# Substitutions in a minibinder against RecX

The target is the regulatory protein RecX from Nevskiaceae.

Target sequence: MSPEAARAKALRLLGRREHSARQLSHKLKAGGAESETADSVIASLAESGWQSDPRYAETLVRSRIGQGYGPLRIRAELAMAGLPDHLIREALDTADCDWTQLAIETQARRFGAPPATIDEKQKQWRTLAQRGFGSEHIRAAIQGAEDAFDD

Starting binder sequence: LKELLKNKKYRKIYEKYLKKAVKLFKKAMDSDDPDEIKDAFMGAFVDIIFAMRKELKKQGLKKQAKEVIKNYPEITAEVVKEVASQ

Predicted starting complex, target first:
Amino acid sequence: MSPEAARAKALRLLGRREHSARQLSHKLKAGGAESETADSVIASLAESGWQSDPRYAETLVRSRIGQGYGPLRIRAELAMAGLPDHLIREALDTADCDWTQLAIETQARRFGAPPATIDEKQKQWRTLAQRGFGSEHIRAAIQGAEDAFDD
Amino acid sequence: LKELLKNKKYRKIYEKYLKKAVKLFKKAMDSDDPDEIKDAFMGAFVDIIFAMRKELKKQGLKKQAKEVIKNYPEITAEVVKEVASQ
Repeated sequence: MSPEAARAKALRLLGRREHSARQLSHKLKAGGAESETADSVIASLAESGWQSDPRYAETLVRSRIGQGYGPLRIRAELAMAGLPDHLIREALDTADCDWTQLAIETQARRFGAPPATIDEKQKQWRTLAQRGFGSEHIRAAIQGAEDAFDD
Repeated sequence: LKELLKNKKYRKIYEKYLKKAVKLFKKAMDSDDPDEIKDAFMGAFVDIIFAMRKELKKQGLKKQAKEVIKNYPEITAEVVKEVASQ
């Protein structure tokens, strides 16, 4: 893949949505770009402001909060996208989300009612954990959540 | 978590399941469709946490098994850290 073709592909990808530098590099290399070509194109696009890891992180955090996802999932997604820990912390701090309240709202939206049985408590706990909420958030969203796994 | 890792029996089981979770995270990082893989990933990760709890109970480590439900956020952080170090 020529540098011109790699740049054109990168611009098309960024025109659809934000990408992290790692995501963009992976897609360019999958398309046949050599590592040096992909790195040079991405560095140029980052310098011009077309690509931005901080903006990618902020956009992802906002989107996932709106979908009812918790901070553990968001941290994992940003780390998988190749962001360093300090950018992940900054993006989450900027969002200033009440994760406990989000977990409460997400439980209500997905299930409609509090769990009536131990089996329902376990299922709802697993669902909120899968969405990336922490134990304290789930305890606030599900009455007696700790009792669901007592033997 | 640090206190629990001092128990040799617990540490062996913890390391076994940590390896499974790290392998799962690495597979998700190589995906061409990250949203669908990430949903399946979080489900499988929670399954790993519950499998760890079950094995701890089987090994007579009931107190430690109860703590796994409390400590899974720290376990998640360790998996992310391990993957990022590569």

Every structure and binding outcome here is a computer prediction, and none has been measured.

## Step 1: P73M

Binder P73, in helix 4, rests against the target's L72 and G134. Replacing it with methionine is predicted to weaken binding, so the starting design remains the current lead. M73 still reaches L72 but loses G134. A compact proline ring probably fits beside this loop glycine better than a long, flexible chain does.

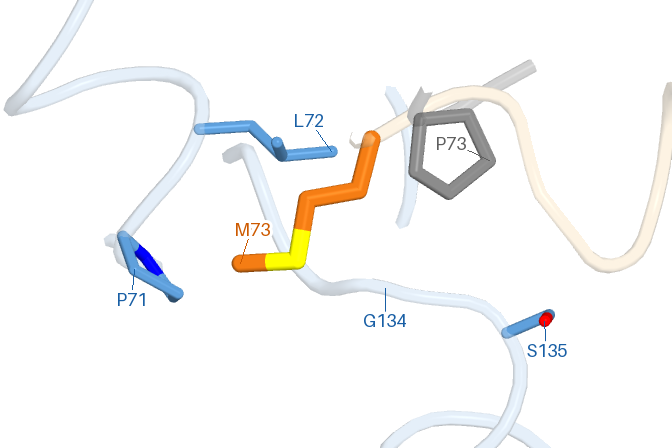
P73M near target L72 and G134, with the old side chain in gray, the new one in orange and the target's residues in blue. Only one of the repeated predictions is pictured each time, with dashes for its possible hydrogen bonds; the text counts only contacts that most of the models share.

## Step 2: M42N

Binder M42, in helix 3, lies against target R73 and Q130. With asparagine here, predicted binding is about the same, and the substitution is not kept. N42 touches only Q130, and the salt bridges from binder D35 and D39 disappear. Meanwhile, binder F41 gains contact with target R73, A76 and E77, which may offset the losses.

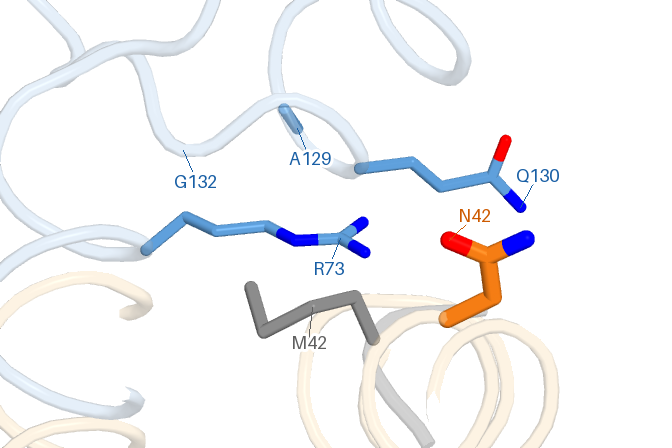
M42N with target R73, A129 and Q130.

## Step 3: K38I

Binder K38, in helix 3, leans on target E77 and M80. The isoleucine variant is a better predicted binder and becomes the current lead. I38 keeps those neighbors and adds target R73 and A76. Although lysine might seem the natural partner for E77, it forms no salt bridge there. The site probably favors a nonpolar group that can cover M80 and the hydrocarbon portions of the charged side chains.

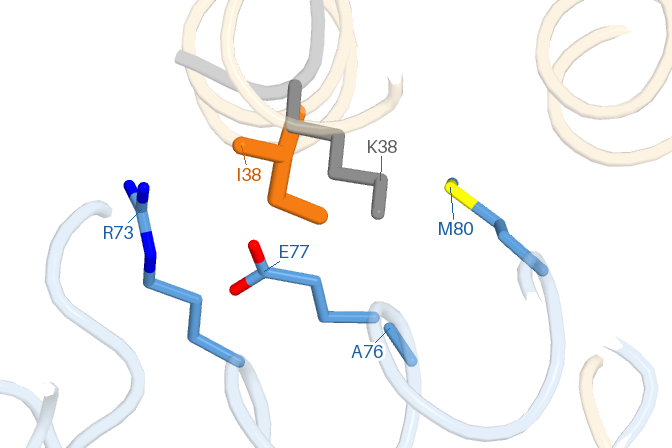
K38I among target R73, A76, E77 and M80.

## Step 4: F50L

Further along helix 3, binder F50 contacts target W125, R126 and F149. Changing it to leucine is predicted to boost binding, and this design, carrying both K38I and F50L, becomes the current lead. L50 touches the same target residues. Elsewhere, binder K66 gains a salt bridge to target D147, while binder D47 loses its bridge to R126. The smaller side chain may settle more easily against the target's aromatic rings, though the contacts alone do not establish why it helps.

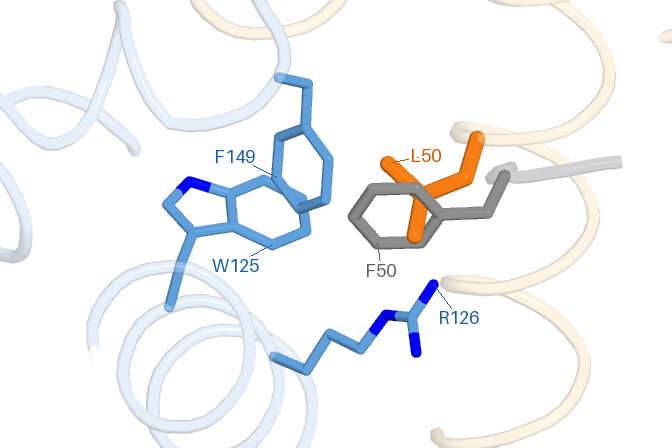
F50L beside target W125, R126 and F149.

## Step 5: Y72L

Binder Y72, in helix 4, nestles among target L72, W125, A129, G134 and S135 and hydrogen bonds to the backbone of F133. With leucine in its place, predicted binding is much weaker, and the current lead stands. The leucine reaches only target L72 and A129, and contacts shift as far away as binder helix 2. Hydrophobicity alone seems insufficient here, since leucine has neither tyrosine's broad ring nor its hydroxyl.

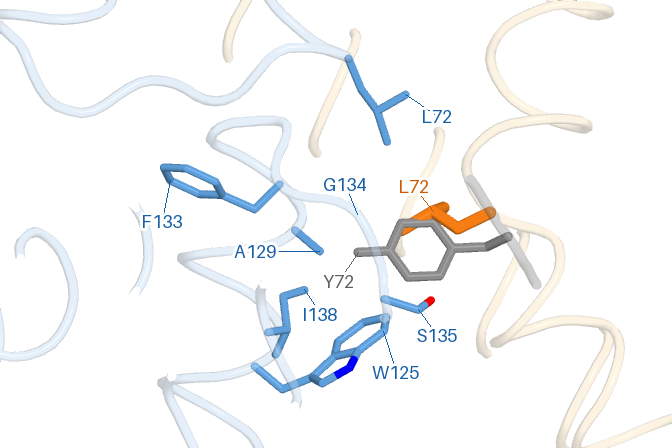
Y72L with target L72, W125, A129 and F133 to S135.

## Step 6: I38V

In the current lead, binder I38 touches target R73, E77 and M80. Shortening it to valine leaves predicted binding essentially unchanged, so isoleucine stays. V38 holds on to R73 and E77 but no longer reaches M80. This suggests that a branched, nonpolar side chain matters more at this position than the reach to M80.

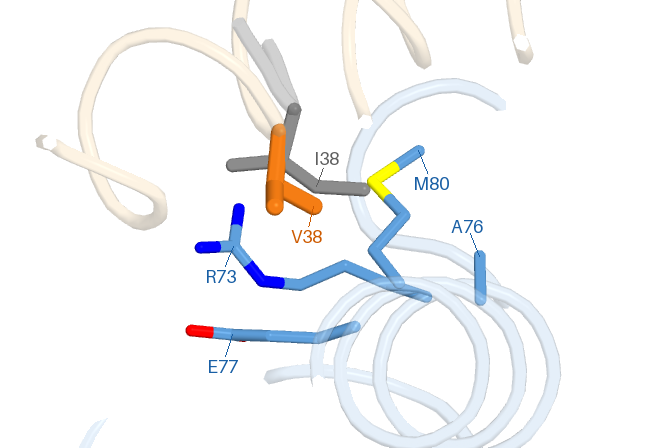
I38V among target R73, A76, E77 and M80.

## Step 7: R53H

Binder R53, in helix 3, lies against target F149 and hydrogen bonds to its backbone. The histidine variant is about as good a predicted binder and is not carried forward. H53 retains the contact but drops the hydrogen bond, and binder K57 now bonds to the F149 backbone instead. The neighboring lysine may be compensating for the missing arginine.

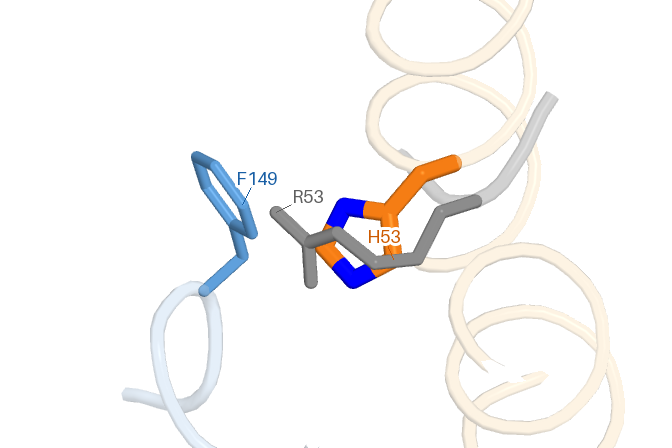
R53H next to target F149.

## Step 8: Y72N

This substitution puts asparagine in place of binder Y72, the ring that spans target L72, W125 and A129 and bonds to the F133 backbone. The result is a far poorer predicted binder, and tyrosine is retained. N72 only grazes the surrounding target residues. Its amide can form hydrogen bonds in principle, but it is probably too short to bond to F133 and too small to fill the site.

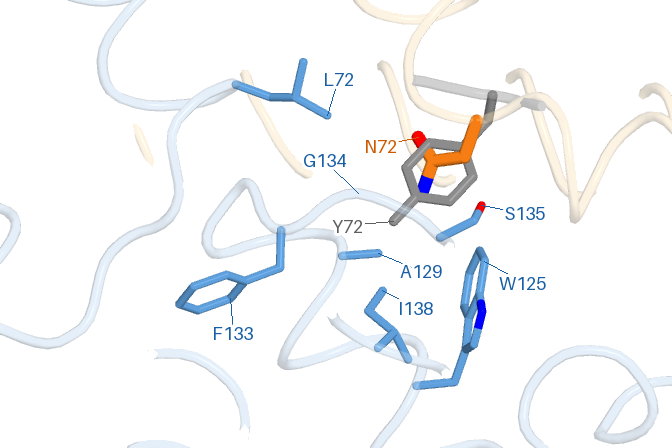
Y72N with target L72, W125, A129, F133 and S135.

## Step 9: F41L

Binder F41, in helix 3, sits against target M80. Leucine makes no clear difference to predicted binding, and the current lead is unchanged. L41 also contacts M80, and binder V80 picks up a contact with target A76. Either nonpolar side chain appears able to cover the methionine, with no evident need for an aromatic ring.

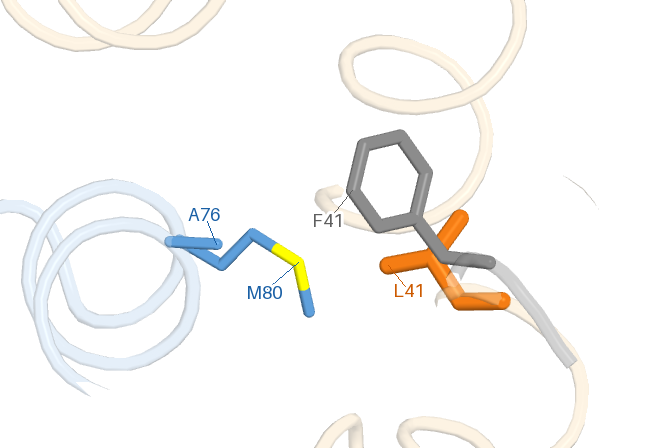
F41L near target A76 and M80.

## Step 10: D32E

Binder D32 sits in a loop and only brushes target H26. After the change to glutamate, predicted binding is much as before, so aspartate stays. E32 makes glancing contact with target H26 and A30. Lengthening an acidic side chain at the rim probably changes little. The bridge from binder K66 to target D147 also disappears, at no apparent cost.

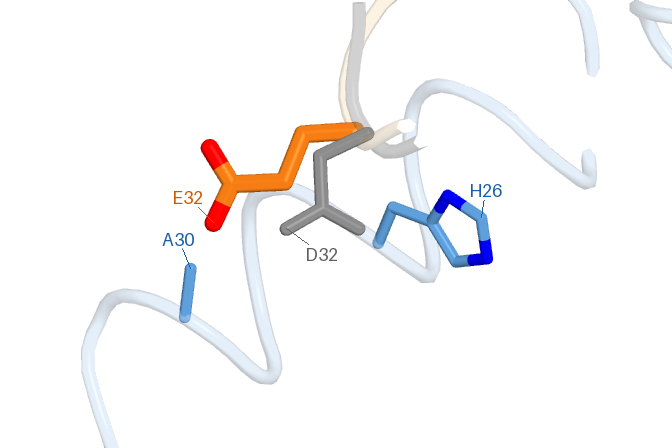
D32E near target H26 and A30.

## Step 11: Y72E

Glutamate now replaces binder Y72, which fills the space between target L72, W125, A129 and the F133 to G134 loop. This is predicted to diminish binding sharply, and the variant is set aside. E72 touches only target L72, and nearby binder I69 loses target F149. A charge is probably unwelcome in this largely nonpolar site. However, leucine and asparagine also fare badly, so the common cause is more likely the loss of tyrosine's shape and hydrogen bond.

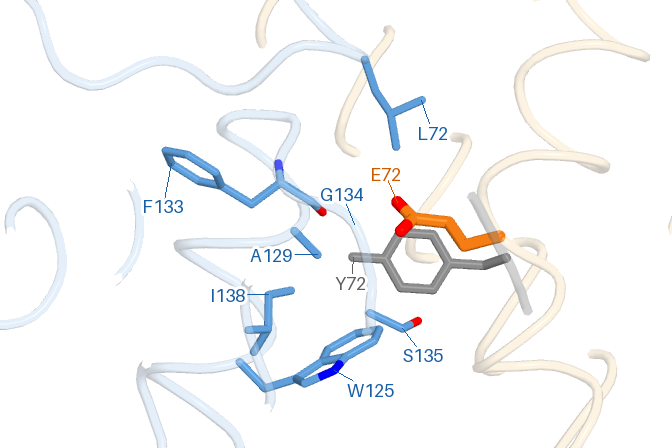
Y72E with target L72, W125, A129, F133 and G134.

## Step 12: M42I

Binder M42, which contacts target R73 and Q130, is changed to isoleucine. Predicted binding is weaker, and methionine stays. I42 touches the same residues, but the salt bridge between binder D35 and target R64 is lost, as is the one between binder K66 and target D147. Branching close to the backbone may nudge helix 3, although both bridges also vanish in variants that show no penalty.

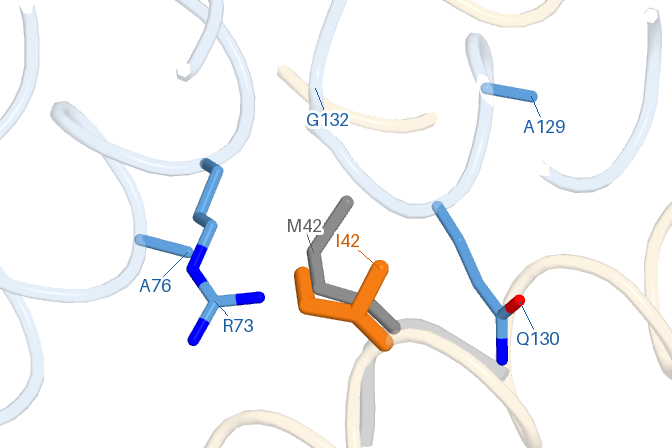
M42I with target R73, A76, A129 and Q130.

## Step 13: K66H

Binder K66, in helix 4, forms salt bridges with target D147 and D150. Histidine here gives a poorer predicted binder and is not adopted. H66 lies against target E146 and hydrogen bonds to D150, with no salt bridge remaining. A long, positively charged lysine plausibly suits this acidic tail better than a shorter, mostly neutral histidine. Binder F25 also loses target A76, so the cause may not be purely local.

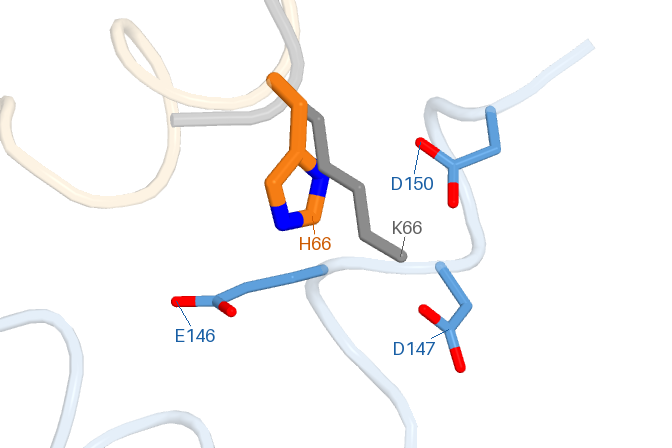
K66H beside target E146, D147 and D150.

## Step 14: M42Q

Glutamine, which is close to methionine in length, replaces binder M42 between target R73 and Q130. The substitution is predicted to weaken binding greatly, and the current lead holds. Q42 keeps both neighbors, but binder L50 loses target R126 and binder Y72 loses target S135, hinting at a disturbed fit nearby. Polarity alone is a doubtful explanation, because asparagine is tolerated in the starting design and nonpolar isoleucine is unfavorable in the current lead.

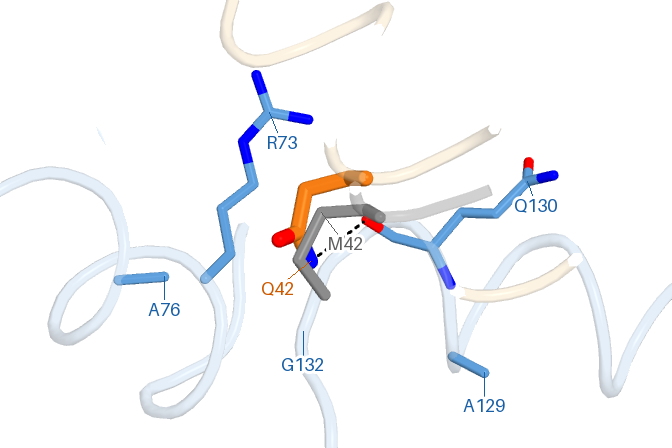
M42Q with target R73, A76, A129 and Q130.

## Step 15: D35S

Binder D35, in helix 3, forms a salt bridge with target R64 but also sits near the like charge of target E77. Serine is predicted to diminish binding, so aspartate is kept. S35 hydrogen bonds to target R73 instead, and binder F25 slips away from target A76. Beside these arginines, a negative charge may be worth more than relief from the repulsion with E77.

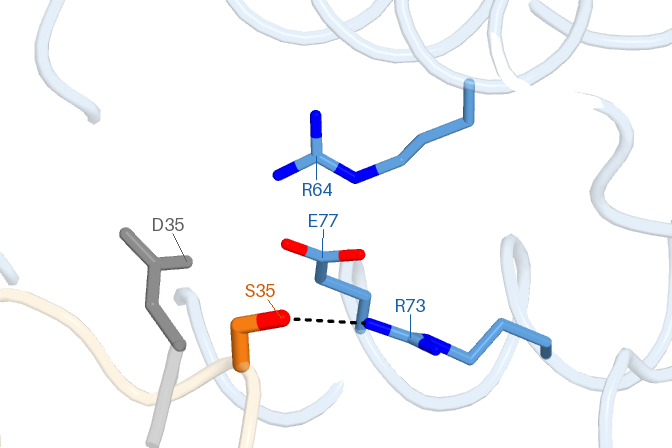
D35S among target R64, R73 and E77.

## Step 16: R53Y

Tyrosine replaces binder R53, which touches target F149 and bonds to its backbone. This variant is a poorer predicted binder and is dropped. Y53 preserves both interactions, so the local contacts do not explain the result, and histidine's tolerance argues against lost charge as the cause. The bulkier ring may shift the binder, since its F25 loses target A76 and its M29 loses a backbone hydrogen bond to target R22.

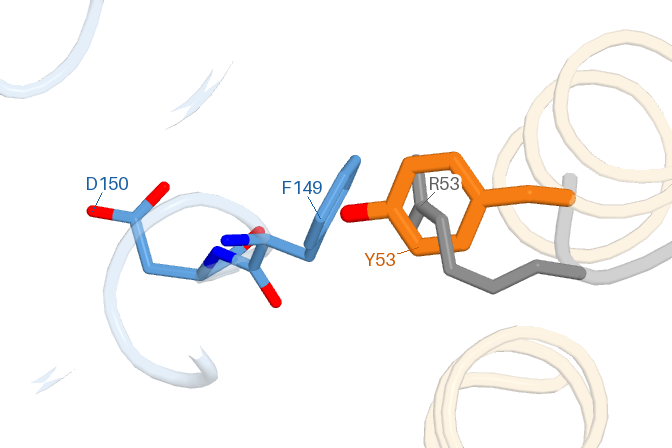
R53Y near target F149 and D150.

## Step 17: V80T

Binder V80, in helix 4, makes only slight contact with target A79. With threonine, predicted binding holds roughly level, and valine remains. T80 has no lasting contact with the target, which suggests a peripheral position. Binder K66 loses its bridges to target D147 and D150 here without a clear penalty, a reason not to blame the K66H result on those bridges alone.

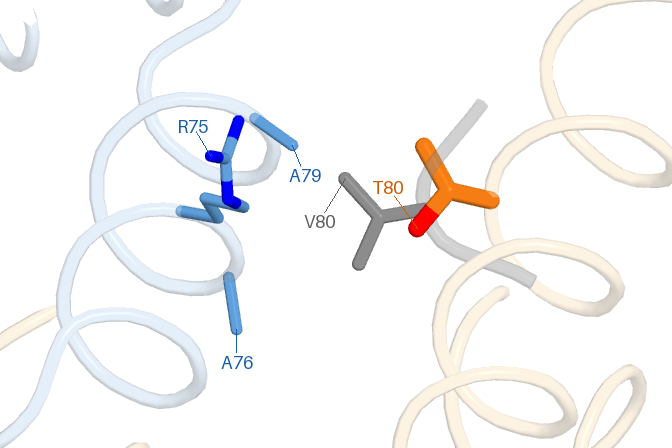
V80T near target R75, A76 and A79.

## Step 18: A84S

Binder A84, near the end of helix 4, has no persistent contact with the target. Serine neither strengthens nor weakens predicted binding appreciably, and it is not carried forward. S84 likewise stays clear of the target, so the added hydroxyl probably has nothing there to bond with. The salt bridges of binder K66 again drop out.

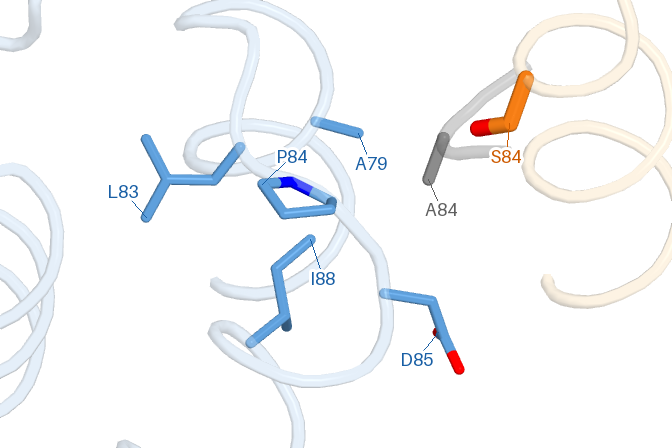
A84S with target A79, L83, P84 and D85.

## Step 19: K57N

Binder K57, in helix 3, forms a salt bridge with the target's last residue, D151. With asparagine, predicted binding is weaker, and lysine is retained. N57 only skims D151, and contacts around binder helix 2 rearrange, with F25 losing target A76. The shorter, neutral side chain probably lacks both the reach and the charge to engage the acidic tail.

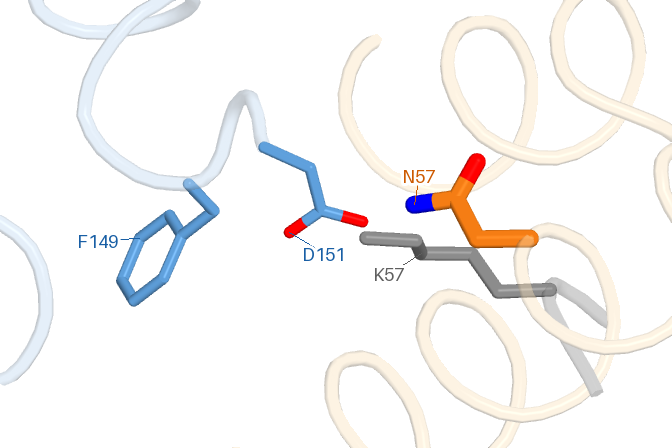
K57N near target F149 and D151.

## The final design

The best design overall is the lead from step 4, carrying K38I and F50L. It is a far better predicted binder than the starting design, and its interface is modelled with confidence.

Final binder sequence: LKELLKNKKYRKIYEKYLKKAVKLFKKAMDSDDPDEIIDAFMGAFVDIILAMRKELKKQGLKKQAKEVIKNYPEITAEVVKEVASQ

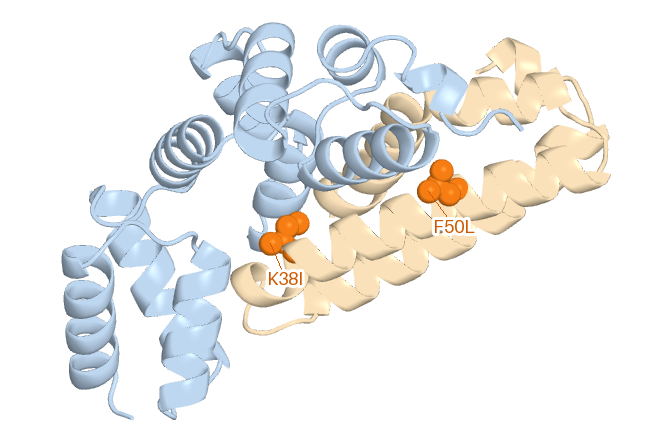
The whole final complex, with the target in pale blue, the binder in pale orange and the side chains that differ from the start as orange spheres.

## What the predictions favor against RecX

The predictions point most clearly to tyrosine at binder position 72, set among target L72, W125 and A129 and bonded to the F133 backbone. Leucine, asparagine and glutamate all cost a great deal there, though none separates the ring's role from the hydroxyl's. Next to it, proline suits binder position 73 better than methionine.

Along binder helix 3, the predictions favor medium-sized nonpolar side chains. Position 38 takes isoleucine or valine against target R73 and E77, and position 50 prefers leucine to phenylalanine against target W125, R126 and F149. Position 41 accepts phenylalanine or leucine beside target M80. Methionine is the safest choice at position 42, where isoleucine and especially glutamine should be avoided.

Around this core, the predictions favor aspartate at binder position 35 near target R64, and lysines at 57 and 66 facing the target's acidic tail, even though individual salt bridges come and go. Binder position 53 accepts arginine or histidine, while tyrosine lowers predicted binding. Binder positions 32, 80 and 84 lie at or beyond the rim, where conservative substitutions make little predicted difference.